A tyrosine in a loop of the target, a GIY-YIG domain-containing protein, offered a binder both an aromatic ring to lean on and a backbone open to hydrogen bonding. Around it lay several basic side chains and an accessible β-strand. A 90-residue minibinder was varied against this site, with each round of mutation made on the running best. All structures and effects on binding described here came from a predictive model, not from laboratory experiments.

Target sequence: MTAETHHLEFDGYWREPNVGGIPAQSGIYCVYACRHNVNEKTVSLKRLIYIGESENVHERIAGHEKWPVWRRYLEAGQELSFSFAPITNSRVRVEAACIYEHKPPANTEYVDNFPYDTTTVITSGRNALLKGRFTAYPTGNSRVGYGLLSR

Starting binder sequence: NEANREAVRAIIAAVEALAPDPRFNILGVQYVGSDSSEDGSDDYYAIAYRDPDGEIRLLFIDVDASEAEAFRLLDRHLPRLARAVRRLLR

In the starting complex, binder Ile56, Leu58 and Phe60, all on strand 3, paired through their backbones with target Leu45, Val43 and Lys41, respectively. Binder strands 1 and 2 met the region running from that tyrosine, target Tyr13, to Asn18, while binder Arg76 and His77 on helix 2 engaged target Glu40.

## Round 1: G28E

Per the model, binding after G28E moved downward relative to the starting design. Binder Gly28, on strand 1, had grazed target Arg126, but the variant could not be placed reliably. The position may have lacked room for glutamate, despite the opposite charge nearby.

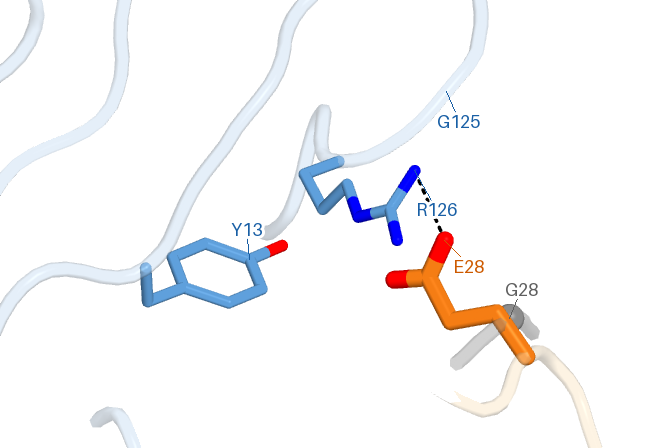
G28E beside target Tyr13, Gly125 and Arg126, with the old side chain in gray, the new in orange and target residues in blue. In every panel, a dashed line is a polar contact in that particular model; only those that persist from model to model count as bonds in the text.

## Round 2: E38D

With E38D, predicted binding stayed where it was. Neither acid in this binder loop made lasting contact with the target, and the mutation was not kept.

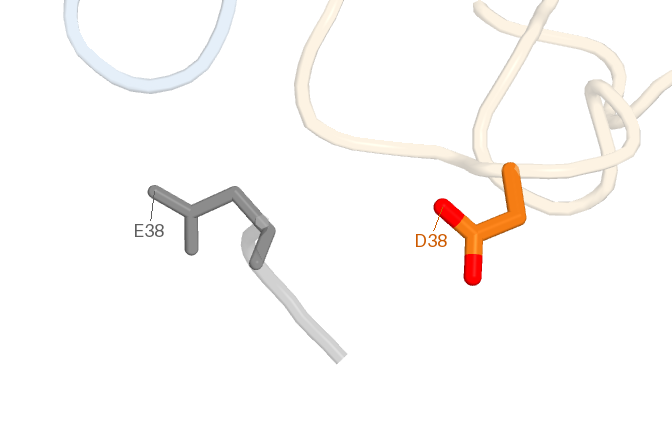
E38D, with the old binder laid onto the new pose and no target residue near enough to draw.

## Round 3: L58N

L58N came next, and computed affinity worsened sharply. Binder Leu58 had rested against target Tyr13 and Val43 from the middle of the paired strand. Asparagine left no dependable pose; its polar amide may have been ill suited to this hydrophobic patch or to the strand conformation.

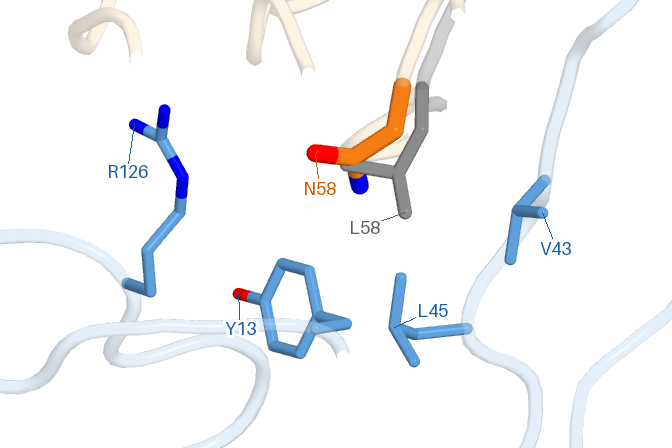
L58N with target Tyr13, Val43, Leu45 and Arg126.

## Round 4: V32L/L59Y

All told, the V32L/L59Y variant was predicted to bind far more weakly. Binder Val32 on strand 1 had lain against target Trp14 and Asn18, and binder Leu59 on strand 3 against target Lys41. Both replacements added bulk, so crowding was plausible, but the pose was uncertain and neither was tried alone.

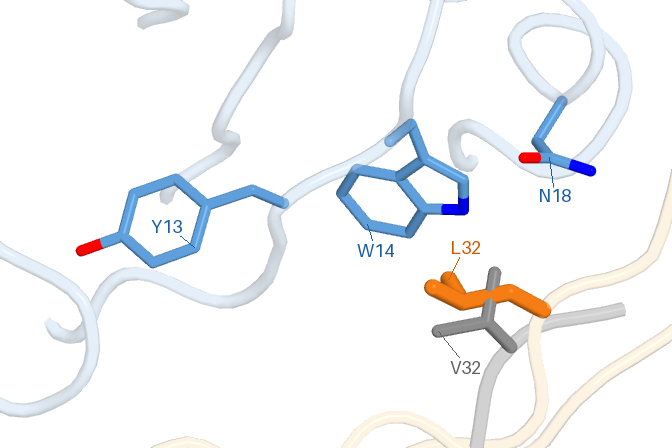
V32L with target Tyr13, Trp14 and Asn18.

## Round 5: D35Q/Y44D

The D35Q/Y44D form gripped the target less tightly in the model. Binder Asp35, in a loop, had touched target Gly20, while binder Tyr44 on strand 2 had packed against and hydrogen-bonded to target Asn18. A short aspartate might have failed to span that gap, although no trustworthy complex emerged to show which mutation mattered.

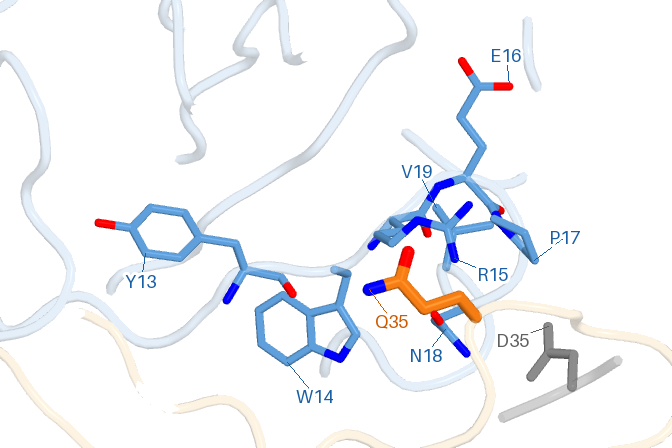
D35Q, with the variant laid onto the earlier pose beside target Tyr13 through Val19.

## Round 6: Q30E/D35E

For Q30E/D35E, the predicted outcome was a loss of affinity. Binder Gln30 on strand 1 had contacted target Asp11 and Gly12 and hydrogen-bonded to the Tyr13 backbone. An acid there could have been repelled by target Asp11. The pose was unresolved, however, and lengthening binder Asp35 beside target Gly20 may also have contributed.

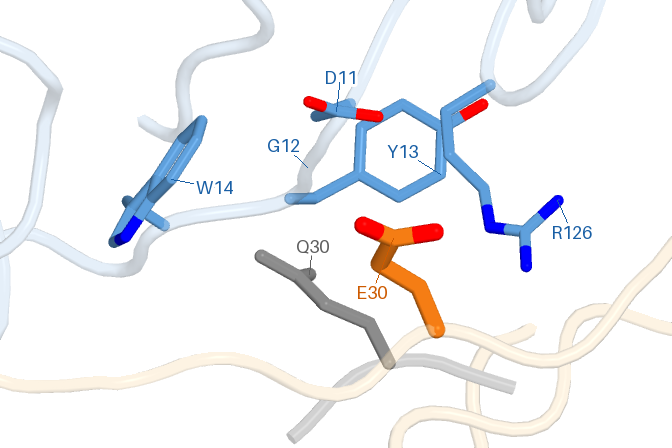
Q30E with target Asp11, Gly12, Tyr13, Trp14 and Arg126.

## Round 7: E55W/L73R

Modelled binding fell after E55W/L73R, leaving the starting design as the running best. Binder Glu55 on strand 3 had formed a salt bridge with target Lys46, and binder Leu73 on helix 2 had leaned on target Lys41. Removing an acid and adding a base near these lysines was plausibly unfavorable, though the variant had no well-defined placement.

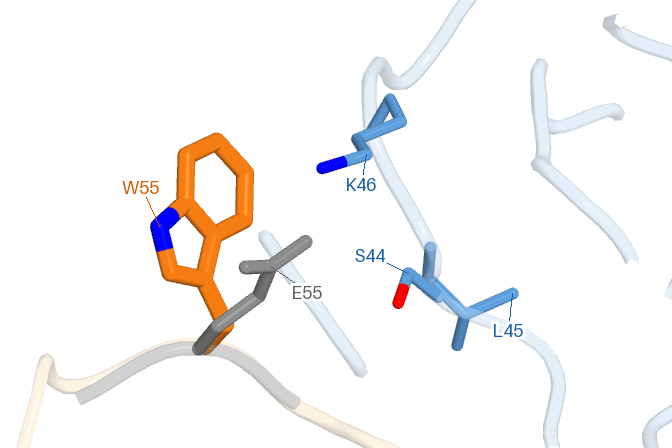
E55W, with the variant laid onto the earlier pose beside target Ser44, Leu45 and Lys46.

## Round 8: Y44E/A46E

When it came to Y44E/A46E, predicted binding got better, and the variant became the running best. On binder strand 2, Glu44 traded the tyrosine's contacts with target Asn18 for salt bridges to target Arg15 and Lys41. Binder Glu46 packed against target Tyr13 and hydrogen-bonded to its backbone, where alanine had made no stable contact. Binder Gln30 exchanged target Asp11 for Trp14, and binder Asp35 left target Gly20.

Charge complementarity was a likely contributor. Glutamate reaches farther than the aspartate of round 5, but the different accompanying mutations prevented a clean comparison.

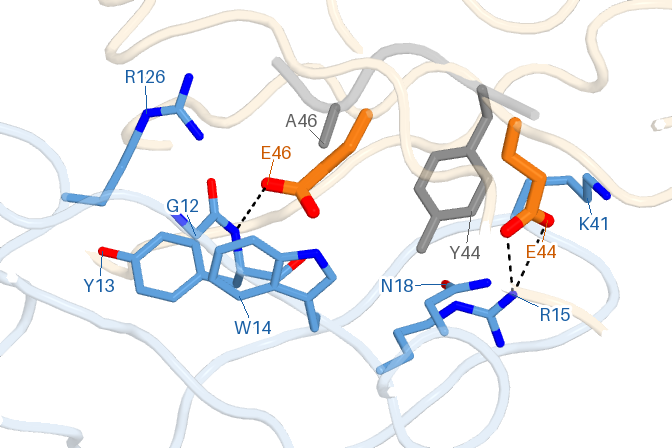
Y44E/A46E with target residues including Tyr13, Arg15, Asn18 and Lys41.

## Round 9: A48E/R57V

A48E/R57V followed, and computed affinity improved greatly, so both mutations were carried forward. On strand 3, binder Val57 settled against target Thr42, replacing the arginine's hydrogen bond to target Ser44. On strand 2, binder Glu48 only brushed target Tyr13, as alanine had, and also approached target Arg126. Meanwhile, binder Val29 lost its backbone hydrogen bond to that arginine, and binder Gln30 drew away from target Gly12 and Trp14.

These contacts did not explain so large a gain. Valine's preference for strands and a more negative charge facing a basic site could each have helped.

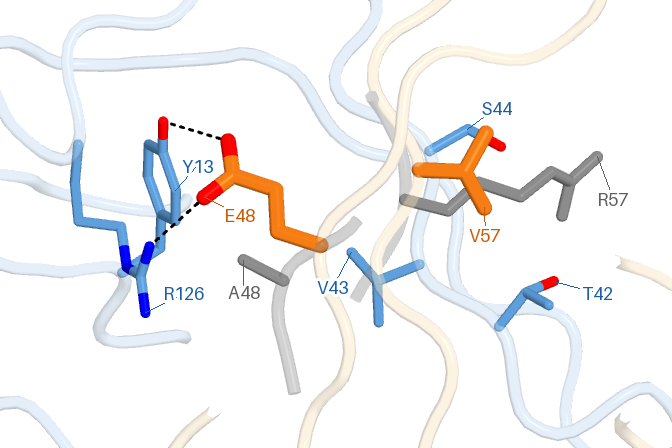
A48E/R57V with target Tyr13, Thr42, Val43, Ser44 and Arg126.

## Round 10: L58S

Overall, the L58S variant was expected to bind about as well as the running best, and it was not adopted. Binder Ser58 preserved the backbone hydrogen bond to target Val43 but gave up leucine's packing on target Tyr13 and Val43; binder Ile56 also stopped packing against target Leu45. Leucine thus appeared dispensable in this background. Round 3 may have reflected something particular to asparagine, or a less tolerant starting interface.

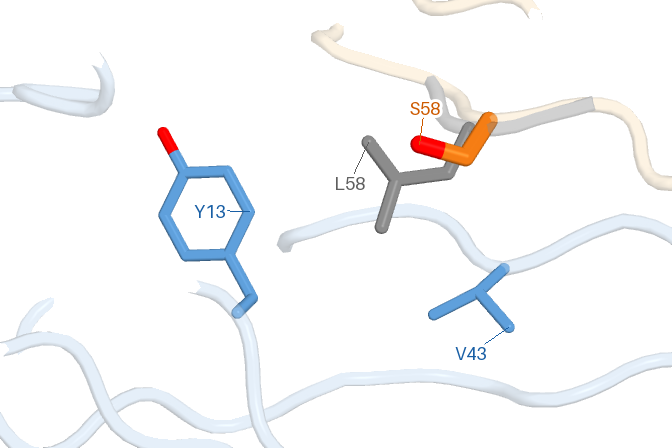
L58S with target Tyr13 and Val43.

## Round 11: L58F

The L58F form was predicted to hold the target less tightly. Binder Phe58 retained the backbone pairing and the contact with target Tyr13, but packed against target Leu45 instead of Val43. Binder Ile56 again lost its packing on target Leu45, while binder Leu59 gained contact with target Lys41. Since serine had shed similar packing without penalty, an awkward fit of the larger ring seemed the likelier cause.

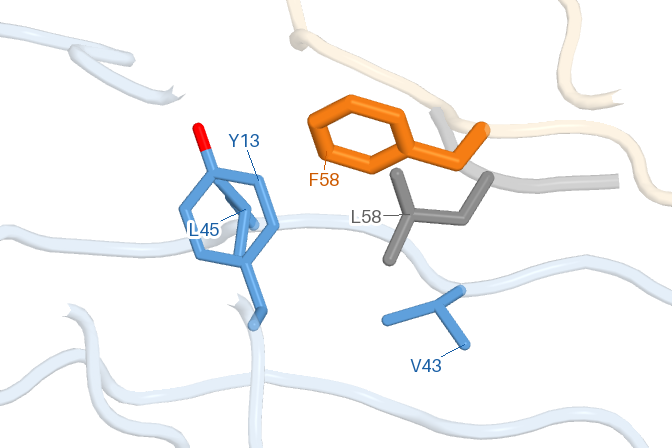
L58F with target Tyr13, Val43 and Leu45.

## Round 12: F60L

The prediction for F60L was a gain of affinity, making this variant the running best. Binder Leu60 kept the backbone hydrogen bond to target Lys41 and the packing on Lys41 and Val43, and added target Arg15. Elsewhere, the backbone of binder Leu27 hydrogen-bonded to target Arg126, binder Gln30 hydrogen-bonded to target Asp11, and binder Val32 met target Trp14. Binder Glu44 lost its salt bridge to target Lys41. The smaller hydrophobic side chain may have let the sheet seat more closely.

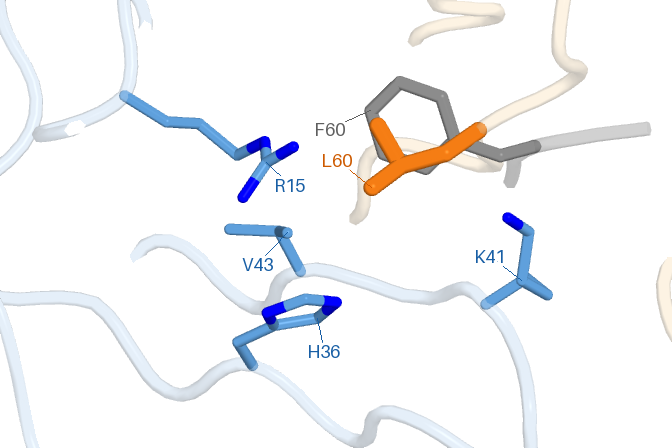
F60L with target Arg15, His36, Lys41 and Val43.

## Round 13: L60G/L73N

According to the model, binding dropped steeply after L60G/L73N. Binder Gly60 retained only the backbone hydrogen bond to target Lys41, and binder Asn73 scarcely reached this lysine, on which Leu73 had rested. Binder Val32 lost target Trp14 and Asn18, and new polar contacts from binder Gln30 and Glu46 to target Arg126 did not compensate. Lost hydrophobic cover or a more flexible strand could have been responsible, but the mutations were not separated.

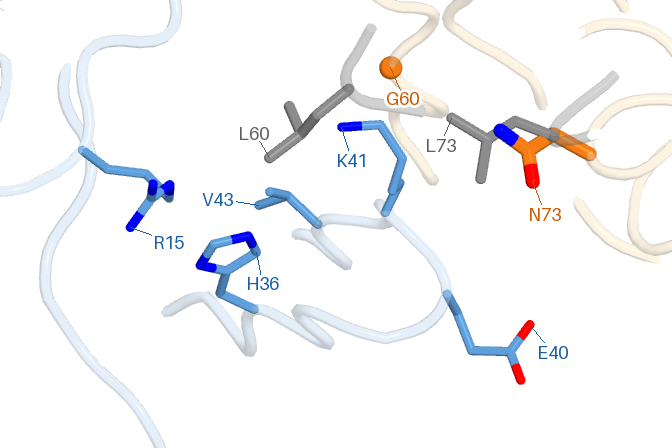
L60G/L73N with target Arg15, His36, Glu40, Lys41 and Val43.

## Round 14: L73Y

As for L73Y, predicted binding remained about level, and leucine was retained. Binder Tyr73 still lay against target Lys41 and extended to Glu40, while binder Leu60 picked up target His36. The additional contact brought no evident benefit.

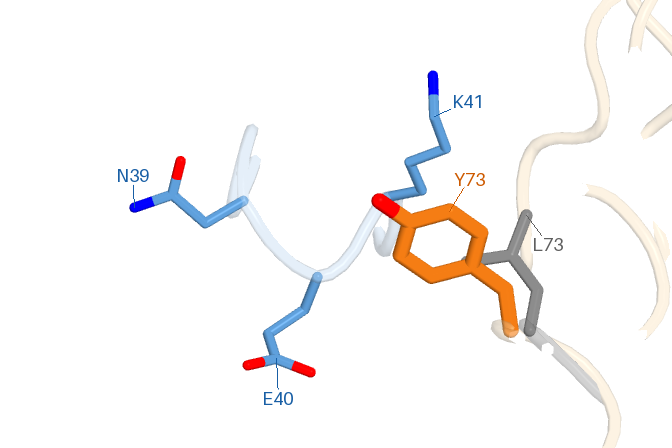
L73Y with target Asn39, Glu40 and Lys41.

## Round 15: S34G/R83A

S34G/R83A was tried, and computed affinity was maintained, leaving the running best unchanged. Binder Ser34, in a loop, had packed against target Asn18, whereas glycine merely skimmed Asn18, Gly20 and Gly21. Binder Glu44 also lost a hydrogen bond to target Asn18, suggesting that these contacts contributed little. Binder position 83, on helix 3, had no persistent target contact in either form.

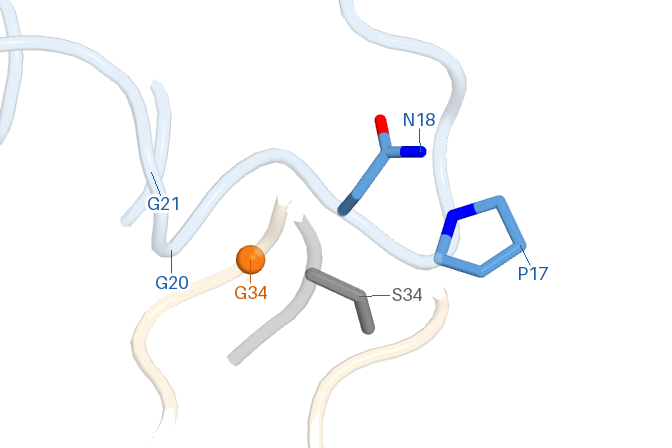
S34G with target Pro17, Asn18, Gly20 and Gly21.

## Round 16: S34N/D35G

On balance, the S34N/D35G variant was predicted to bind much like the running best, and it was not kept. Binder Asn34 stayed against target Asn18 and added a backbone hydrogen bond with target Gly21. Binder Gly35 had only glancing contact with target Gly20 and Gly21, where aspartate had packed on Gly20. The changes either offset each other or mattered little.

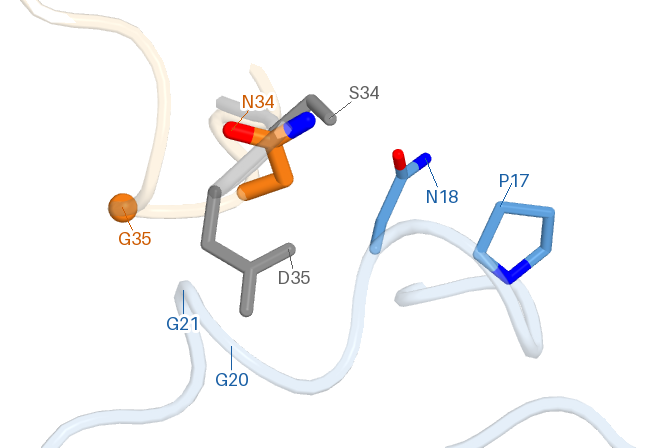
S34N/D35G with target Pro17, Asn18, Gly20 and Gly21.

## The resulting design

The best design overall was that of round 12, which carried Y44E/A46E/A48E/R57V/F60L and was predicted to bind far better than the start, with a confidently modelled interface.

Final binder sequence: NEANREAVRAIIAAVEALAPDPRFNILGVQYVGSDSSEDGSDDEYEIEYRDPDGEIVLLLIDVDASEAEAFRLLDRHLPRLARAVRRLLR

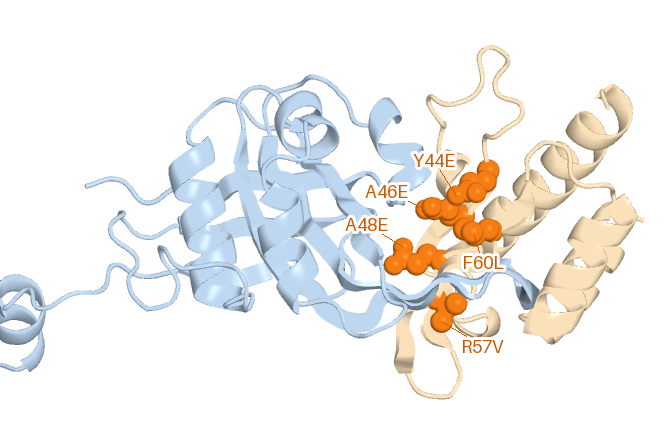
The whole final complex, with the target in pale blue, the binder in pale orange and side chains that differ from the start as orange spheres.

The predictions favored a binder whose strand 3 paired with target Lys41 to Leu45 and whose strand 2 was acidic. In the final model, binder Glu44 formed a salt bridge with target Arg15, binder Glu46 and Glu48 hydrogen-bonded to target Tyr13, and Glu48 also paired with target Arg126. These glutamates and binder Val57 arrived in pairs, so their individual worth remained unknown. Around them, binder Glu55, Asp62 and Arg76 formed salt bridges with target Lys46, Lys41 and Glu40, respectively, and binder Gln30 and His77 supplied hydrogen bonds.

The favored packing came from moderately sized hydrophobic side chains on the binder: Val32, Ile56, Val57 and Leu60, with leucine or tyrosine at position 73. Binder position 58 accepted leucine or serine, and loop positions 34, 35 and 38 tolerated some change. The predictions disfavored glutamate at binder position 28 and asparagine or phenylalanine at 58. They also went against the paired mutations that enlarged positions 32 and 59, stripped hydrophobic side chains from 60 and 73, combined a change at 35 with Glu30 or Asp44, or made the binder more positive opposite the target's lysines.